Reshaping a nanobody against a beetle SH3 domain-binding glutamic acid-rich-like protein

The surface this nanobody covers combines helices and loops, with acidic side chains lying beside hydrophobic ones. It belongs to the SH3 domain-binding glutamic acid-rich-like protein of Tenebrionidae. All structures and outcomes here come from computation, and none from experiment.

The target sequence, possibly a single domain: MVVKVYISRTSGDMEIKSRQQAVLQILDSKKIIHEVIDIAEEDNKEQKEFMQKNATSIGATAMEPNPVHSLPPQIFNDGEYCGDYDEFEMANENKDLDRFLKLVPEEVEIHTSTAEMKISSNQQEEINDT

The starting binder: QVQLVESGGGLVQPGGSLRLSCAASGRTFLYRSINWVRQPPGKGLEWVSGINPSGRKTVYADSVEGRFTIIRDNDKKMVYLQMTSLKTEDTAVYYCAKDVKYDEDGEVIIDSEGQGTQVTVSS

Predicted structure:
């Protein structure tokens, strides 16, 4: 389980550079282990193609208002897409970055806030004595 | 776990209006981009519109730009598609989805859990 941040160090777009820096600074400050993949490097051509195929964000910049491919930075956990800068920023602001990064399984807490669910589950814990 | 349920479809005349609703459950909705995708009769899926988590960035397919408006209400966990100036070519089953992917042929793929909502535009 490795958080991977796809970036482009040679981007001429200052918005992309600012977004990449913000993501990496937040991950560093929270001591979240991650790997950085620079899609501009020739040795990372396969990783660039992976990002372009599997990242589905709608982000844009003033310089690229209708991008052909999802723009960096793009965040993955191994092969699973987490999101782009906008989604990362919002998850961080909502103090839910671990779930966004898939470091905590989303399905672990299916305790919906419906009152009837809490009442109906009083006969057992979902843990089941594991 | 984010579940998305579509509603609000119906039969309308050309030039009419409808508002589709997408009701979300699950905590992660708040930081997901949400998309509307449609399937016209006998055709594959077609991407329609998307909205980022804050709601400040919206994007539209050329065929609907200026006629459709995507809106989200994060407090109510709702996404809406306000459709106006409807045309017969807008007839389709509409789905909302958090992830939109494209296969090798460029066809749209979604991980939809809802049945969609039918919009029929007919005179």
């Amino acid at each position: 389980m490795v958080v991977k941040v796809y970036i482009s160090r040679t981007s001429g777009d200052m918005e992309i550079k600012s977004r990449q820096q913000a993501v990496l600074q937040i991950l560093d400050s929270k001591k979240i282990i991650h790997e950085v993949i620079d899609i501009a490097e020739e040795d990372n051509k396969e990783q660039k193609e992976f990002m372009q195929k599997n990242a589905t964000s709608i982000g844009a910049t003033a310089m690229e208002p209708n991008p052909v491919h999802s723009l960096p930075p793009q965040i993955f956990n191994d092969g699973e897409y987490c999101g782009d800068y906008d989604e990362f920023e919002m998850a961080n602001e909502n103090k839910d970055l671990d779930r966004f990064l898939k470091l905590v399984p989303e399905e672990v807490e299916i305790h919906t806030s419906t009152a009837e669910m809490k009442i109906s589950s009083n006969q057992q814990e979902e843990i089941n004595d594991t | 776990q984010v579940q998305l349920v579509e509603s609000g479809g119906g039969l309308v005349q050309p030039g009419g209006s409808l508002r589709l609703s997408c009701a979300a459950s699950g905590r992660t909705f708040l930081y997901r981009s949400i998309n509307w995708v449609r399937q016209p009769p006998g055709k594959g899926l077609e991407w329609v519109s998307g909205i980022n988590p804050s709601g400040r960035k919206t994007v539209y397919a050329d065929s609907v730009e200026g006629r459709f408006t995507i809106i989200r209400d994060n407090d109510k966990k709702m996404v809406y598609l306000q459709m106006t100036s409807l045309k017969t070519e807008d007839t389709a089953v509409y789905y909302c989805a958090k992830d939109v992917k494209y296969d090798e042929d460029g066809e749209v793929i979604i991980d939809s859990e809802g049945q969609g909502t039918q919009v029929t535009v007919s005179s």

Numbering runs sequentially along each chain, without an antibody scheme. Each variant carries replacements in the binder and is compared with the parent sequence, the best design so far.

Problem: What does p.Thr28Tyr + p.Arg32Ile do? Thr28 packs against and hydrogen-bonds to target Glu106, while Arg32 grazes target Cys82 and Glu87.

Solution: The variant is a much poorer predicted binder, with no reliable pose. Tyrosine may be too long to reproduce threonine's hydrogen bond, though either replacement could be responsible.

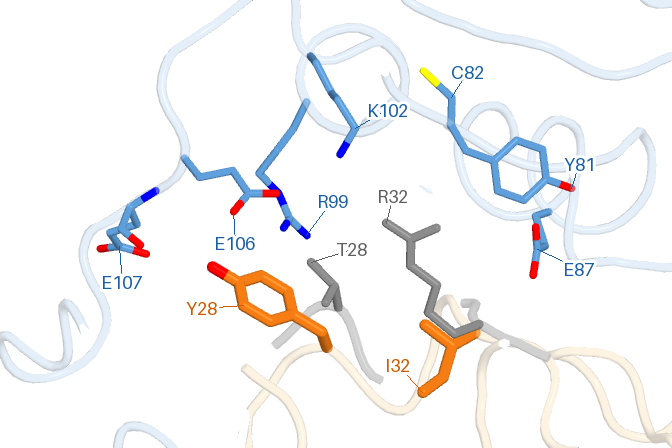
Replacements p.Thr28Tyr + p.Arg32Ile, with old side chains gray, new ones orange, and target residues including Glu87 and Glu106 blue. Only one of the repeated predictions is pictured each time, with dashes for its possible hydrogen bonds; the text follows the consensus of the predictions, so the two can differ.

Problem: How does p.Ile51Val + p.Val59Trp fare? Val59 rests against target Ile58, which Ile51 only brushes.

Solution: This is a poorer predicted binder, and its placement is uncertain. Tryptophan may crowd a hydrophobic contact that suits valine.

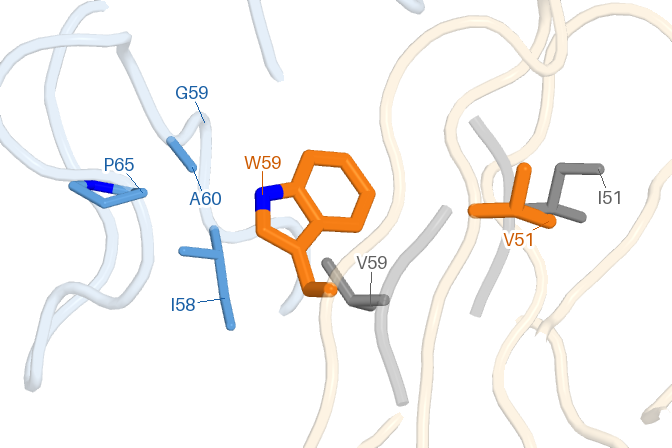
Replacements p.Ile51Val + p.Val59Trp beside target Ile58, Gly59 and Ala60.

Problem: What follows from p.Leu30Pro + p.Asn52His? Leu30 lightly touches target Met90 and Asn94, and Asn52 skims target Ile58 and Asp86.

Solution: A poorer predicted binder results, without a dependable pose. Such faint contacts explain little, although proline could distort the binder's loop.

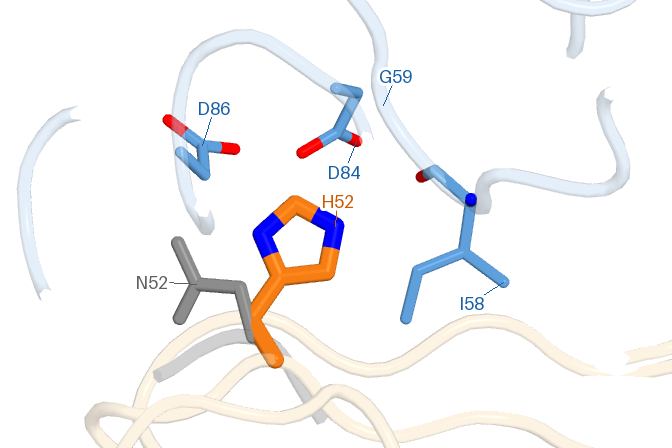
Replacement p.Asn52His near target Ile58, Asp84 and Asp86.

Problem: What about p.Lys57Arg + p.Glu104Asp? Lys57 grazes target Ile58 and Ala60, and Glu104 has no consistent partner.

Solution: The variant is a better predicted binder and becomes the parent sequence. In a shifted pose, Arg57 hydrogen-bonds to the backbone of target Ile58 and Pro65 and lies against Gly59 and Ala60. Binder Asp104 forms a salt bridge with target Lys53, while binder Tyr31 trades target Phe100 for Asn94. Arginine's several donors plausibly suit the loop's backbone carbonyls, but both replacements may contribute.

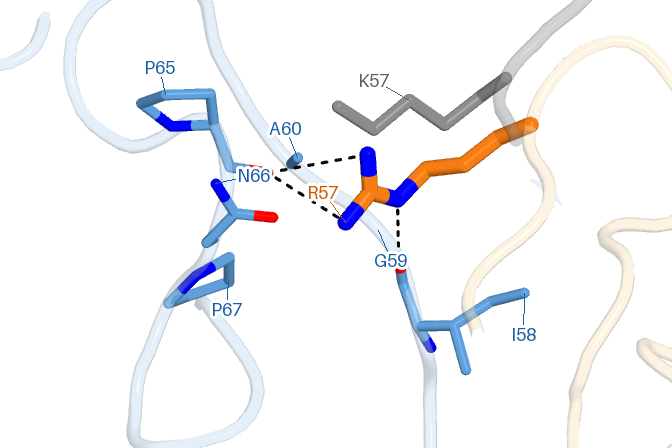
Replacement p.Lys57Arg with target Ile58, Gly59, Ala60 and Pro65.

Problem: How does p.Ser33Arg + p.Ile51Phe compare? Ser33 hydrogen-bonds to target Glu87 and sits against target Ile58, which Ile51 hardly reaches.

Solution: It is a much poorer predicted binder and cannot be placed reliably. Two enlarged side chains near target Ile58 may be more than the site accommodates.

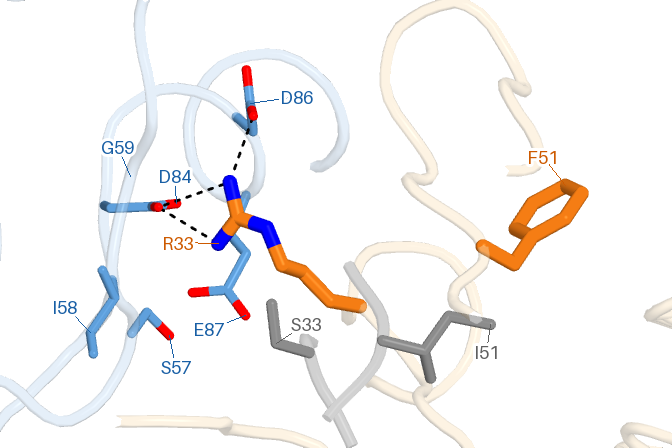
Replacements p.Ser33Arg + p.Ile51Phe near target Ile58, Asp84 and Glu87.

Problem: What happens with p.Gly26Arg + p.Arg32Trp? Gly26 skims target Glu107, Val108 and Glu109, and Arg32 now has a salt bridge to target Glu87.

Solution: The result is a comparable predicted binder, and the parent sequence stays. Both new side chains make only glancing contacts, the bridge disappears, and binder Thr28 stops packing against target Arg99. That bridge seems dispensable, unless Arg26 compensates near the acidic loop.

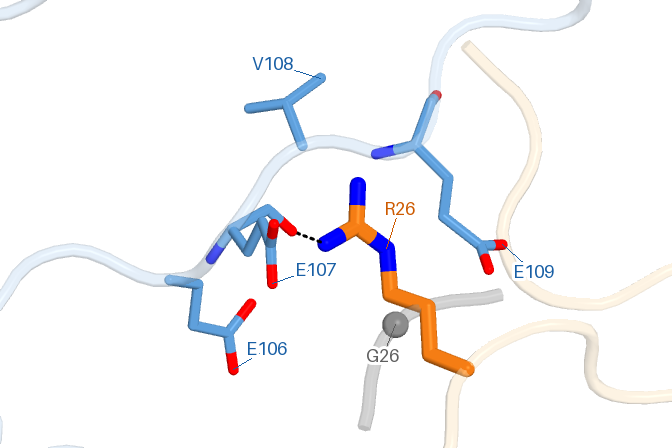
Replacement p.Gly26Arg beside target Glu106 through Glu109.

Problem: What does p.Gly50Pro + p.Arg57Tyr bring? Gly50 brushes target Ile58, while Arg57 bonds to the target backbone at Ile58 and Pro65.

Solution: A much poorer predicted binder emerges, with no trustworthy pose. Tyrosine probably cannot reproduce arginine's bonds, and proline may disturb the binder's strand.

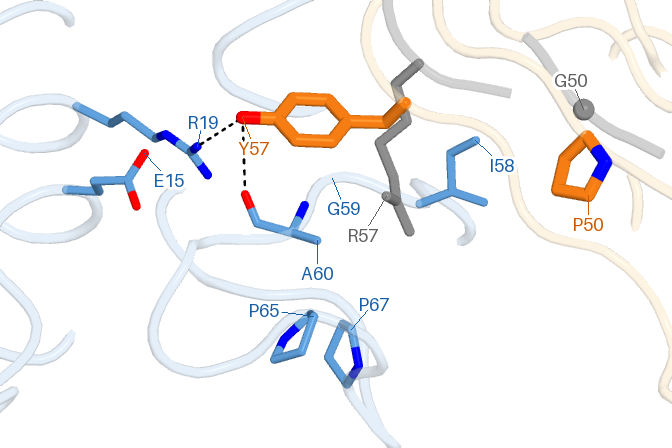
Replacements p.Gly50Pro + p.Arg57Tyr with target Ile58, Ala60 and Pro65.

Problem: How does p.Tyr31Lys + p.Arg32Thr turn out? Tyr31 lies against target Met90, Ala91, Asn94 and Asp96, hydrogen-bonding to the last. Arg32 pairs with target Glu87.

Solution: The variant is a much poorer predicted binder, its position unresolved. Since an earlier variant tolerates losing Arg32, suspicion falls on removing the aromatic ring, whose broad packing lysine is unlikely to match.

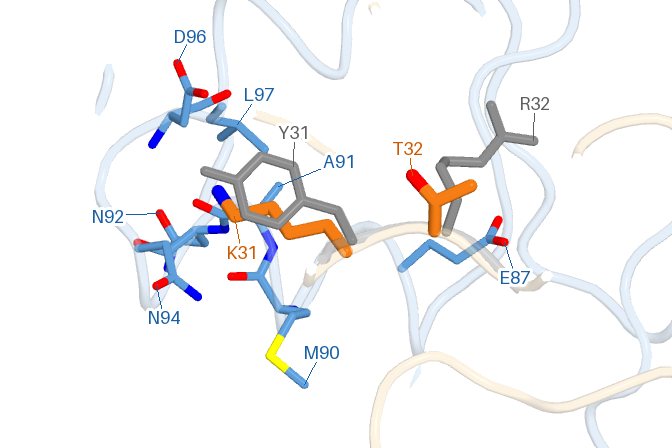
Replacements p.Tyr31Lys + p.Arg32Thr, laid onto the earlier design's pose, near target Glu87, Met90 and Asp96.

Problem: What comes of p.Gly26Ile + p.Arg57Gly? Gly26 grazes the target around Val108, and Arg57 contacts target Ile58, Gly59, Ala60 and Pro65.

Solution: This is a much poorer predicted binder, lacking a credible pose. Glycine removes the side chain that bonds to the target loop, a likely cause, though Ile26 could also cost something.

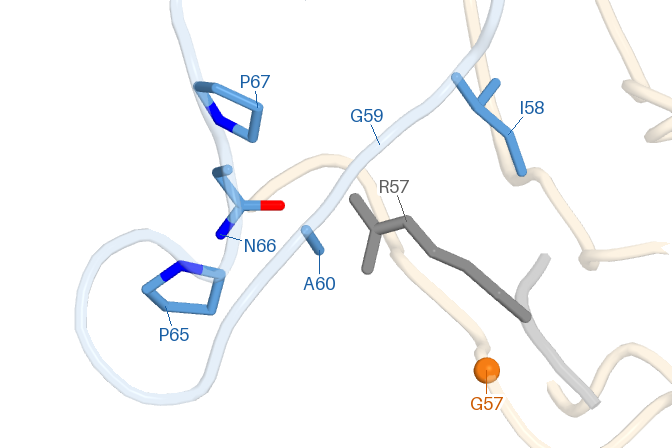
Replacement p.Arg57Gly beside target Ile58, Ala60 and Pro65.

Problem: What is the effect of p.Gly50Met + p.Pro53Leu? Gly50 just reaches target Ile58, and Pro53 nestles against target Asp86, Glu87 and Met90.

Solution: The pair gives a much poorer predicted binder with no clear placement. Added bulk at either position may prevent a close approach.

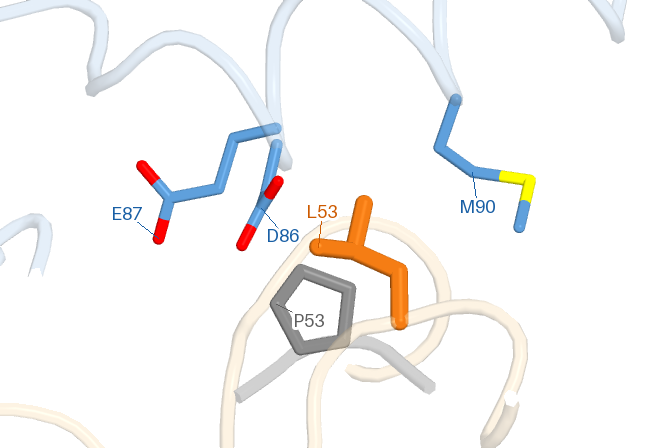
Replacement p.Pro53Leu with target Asp86, Glu87 and Met90.

Problem: Where does p.Asn35His + p.Asp99Asn lead? Asn35 brushes target Ile58, and Asp99 skims target Thr56 and Tyr81.

Solution: It yields a better predicted binder, and both replacements carry forward. The new side chains make only faint contacts, but the pose shifts. Binder Val100 gains a backbone hydrogen bond to target Thr56, binder Arg57 packs against target Ile58, and binder Tyr31 swaps target Asn94 for Phe100. The benefit may be indirect, or reflect one less negative charge facing an acidic target.

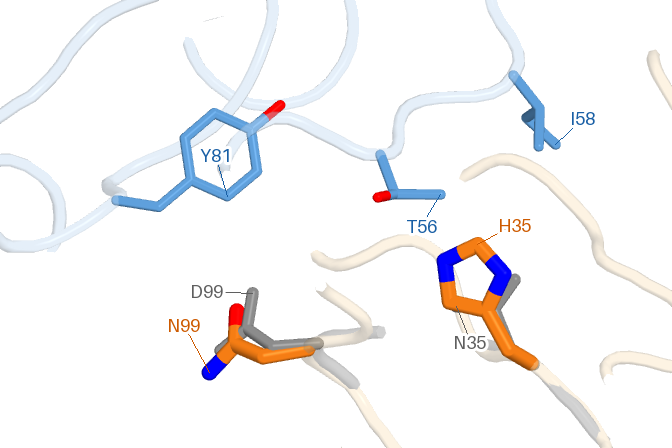
Replacements p.Asn35His + p.Asp99Asn, with the old binder laid onto the new pose, near target Thr56, Ile58 and Tyr81.

Problem: How does p.Pro53Ile + p.Tyr102Lys perform? Pro53 contacts target Asp86, Glu87 and Met90, while Tyr102 shares a backbone-to-backbone hydrogen bond with target Lys53.

Solution: The variant is a poorer predicted binder. Ile53 keeps proline's partners, but Lys102 only grazes target Lys53. The pose moves, breaking the links from binder Asn52, Lys98 and Val100 to target Asp86, Glu106 and Thr56, respectively. These polar losses apparently outweigh new contacts by binder Tyr31 and His35.

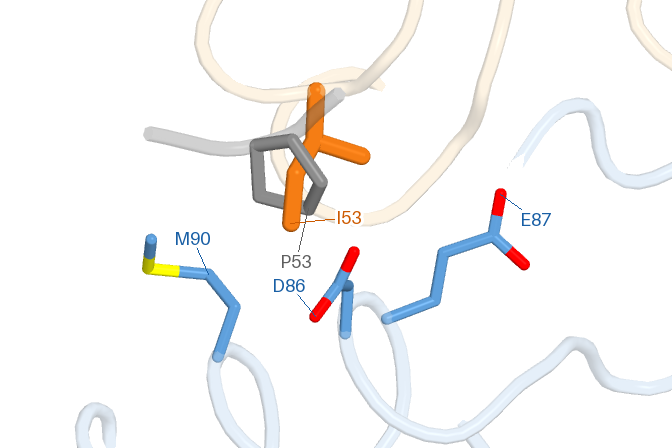
Replacement p.Pro53Ile beside target Asp86, Glu87 and Met90.

Problem: What changes with p.Ile51Tyr + p.Ser112Met? Ile51 lightly touches target Ile58, and Ser112 makes no lasting contact.

Solution: A poorer predicted binder results. Neither new side chain gains a partner, but the pose shifts and binder Pro53 loses its packing against target Asp86 and Glu87, despite gains elsewhere. Position 51 may help support the neighbouring binder loop.

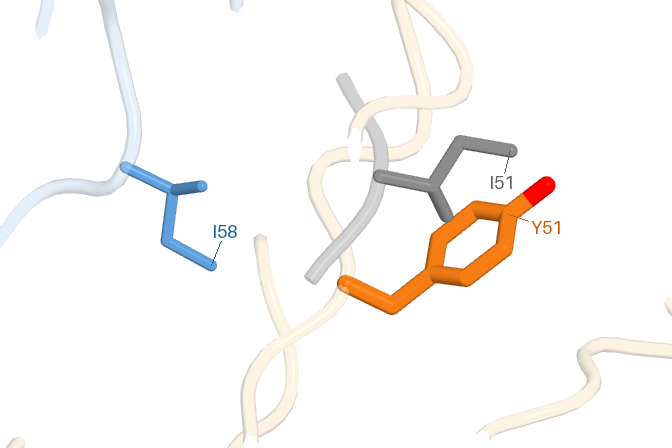
Replacement p.Ile51Tyr next to target Ile58.

Problem: What about p.Arg27Lys + p.Tyr102Trp? Arg27 forms a salt bridge with target Asp96 and lies against the like-charged target Arg99. Tyr102 has its backbone bond to target Lys53.

Solution: This is a poorer predicted binder. In an altered pose, Lys27 touches target Asp96 without the bridge, and Trp102 loses the backbone bond and packs against target Thr56, as binder Val100 ceases to. Packing seemingly fails to repay the lost polar links.

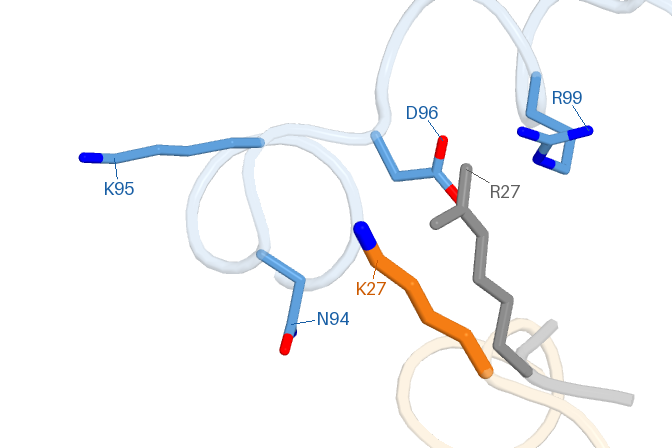
Replacement p.Arg27Lys near target Asp96 and Arg99.

Problem: What does p.Ser33His + p.Lys101Arg do? Ser33 has a backbone hydrogen bond to target Glu87, and Lys101 rests on target Asn54.

Solution: The variant is a better predicted binder and the new parent sequence. His33 keeps the backbone bond, packs against target Ser57, Ile58, Asp84 and Glu87, and hydrogen-bonds to Asp84. Arg101 retains lysine's contact, while binder Asn52 loses its bond to target Asp86. Histidine appears to fill a partly polar space, but its contribution is not isolated.

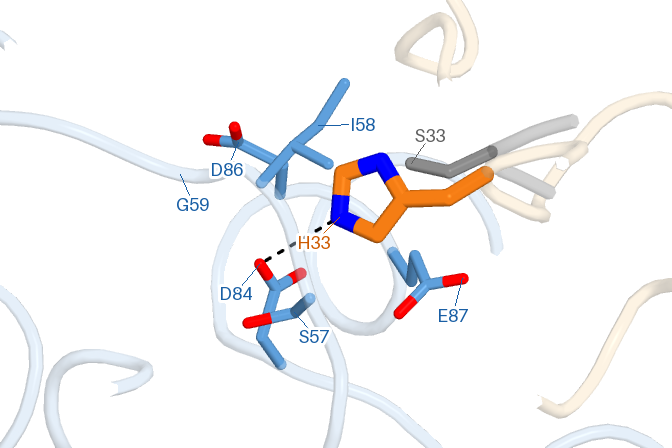
Replacement p.Ser33His among target Ser57, Ile58, Asp84 and Glu87.

Problem: How does p.Asn52Ile + p.Val100Phe fare? Asn52 leans on target Ile58, and Val100 meets target Thr56 through packing and a backbone hydrogen bond.

Solution: It is a poorer predicted binder. Both positions keep their contacts, but binder Arg32, Arg57 and Arg101 lose packing against target Glu87, Ile58 and Asn54, respectively. The bulkier side chains may nudge their neighbours.

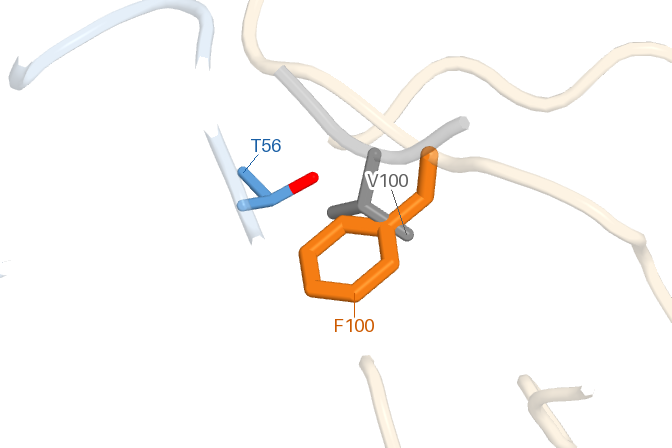
Replacement p.Val100Phe beside target Thr56.

Problem: What follows from p.Leu30Met + p.Lys98Arg? Leu30 grazes target Met90, and Lys98 forms a salt bridge with target Glu106.

Solution: The variant is a similar predicted binder and is not kept. Met30 stays peripheral and Arg98 only brushes target Glu106, suggesting that this bridge adds little.

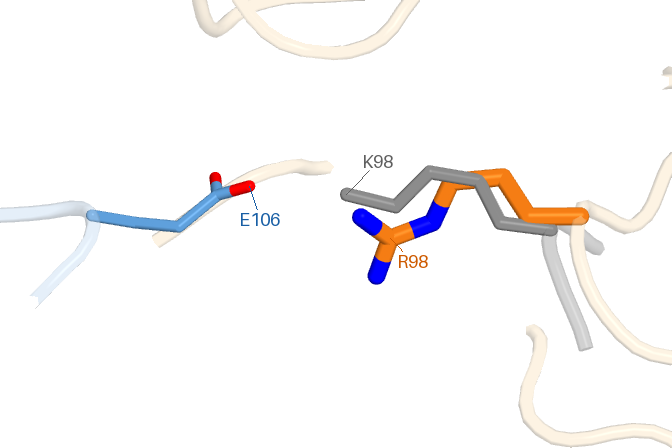
Replacement p.Lys98Arg next to target Glu106.

Problem: What happens with p.Leu30Ile + p.His33Ser? Leu30 skims target Met90, while His33 contacts target Ser57, Ile58, Asp84 and Glu87.

Solution: A roughly equivalent predicted binder results, so the parent sequence stands. Ile30 makes faint contacts and Ser33 keeps only the backbone bond, but the pose shifts and binder Asn52 regains its bond to target Asp86. That may compensate, and it cautions against crediting histidine alone for the earlier gain.

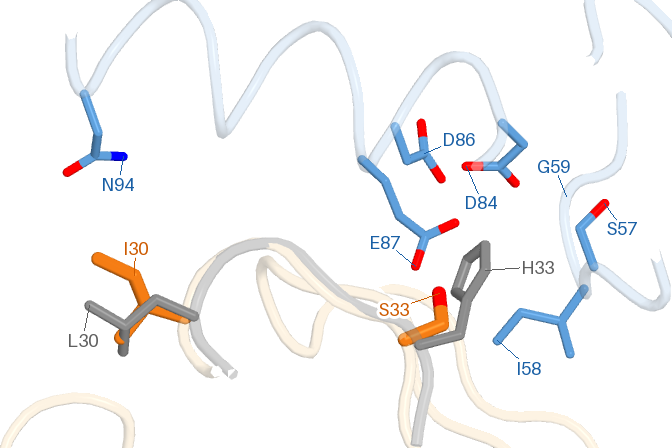
Replacements p.Leu30Ile + p.His33Ser near target Ile58, Asp84, Glu87 and Asn94.

The best design carries p.Ser33His + p.Asn35His + p.Lys57Arg + p.Asp99Asn + p.Lys101Arg + p.Glu104Asp. It is a much better predicted binder than the start, with a confidently modelled interface.

Its sequence: QVQLVESGGGLVQPGGSLRLSCAASGRTFLYRHIHWVRQPPGKGLEWVSGINPSGRRTVYADSVEGRFTIIRDNDKKMVYLQMTSLKTEDTAVYYCAKNVRYDDDGEVIIDSEGQGTQVTVSS

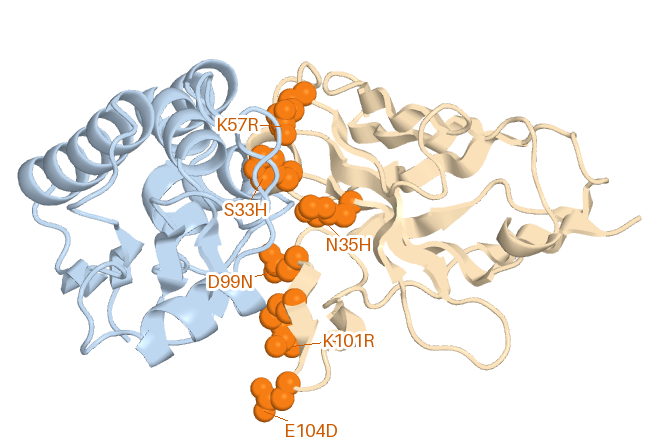
The whole final complex, with the target pale blue, the binder pale orange, and side chains that differ from the start as orange spheres.

The predictions favor a binder that engages both the target's helical face and its adjoining loops, although paired replacements leave individual credit uncertain. On the helical side, binder Tyr31 supplies an aromatic ring over target Met90 and Ala91 and a hydrogen bond to Asp96. Binder Arg27 pairs with that same aspartate, compact Pro53 fits against target Glu87 and Met90, and small, polar Thr28 bonds to target Glu106 nearby.

Around target Ile58, the preference is for hydrogen bonds to backbone and modestly sized packing groups. Binder Arg57 reaches the backbone of target Ile58 and Pro65, His35 reaches that of target Thr56, and binder Val59 and Val100 provide packing. Target Lys53 takes a backbone bond from binder Tyr102 and a salt bridge from Asp104. Binder position 33 accepts histidine or serine, and position 30 accepts leucine, methionine or isoleucine.

The predictions argue against removing binder Tyr31 or Arg57, altering the stretch from Gly50 to Pro53, or putting large aromatics at positions 28, 59 and 100.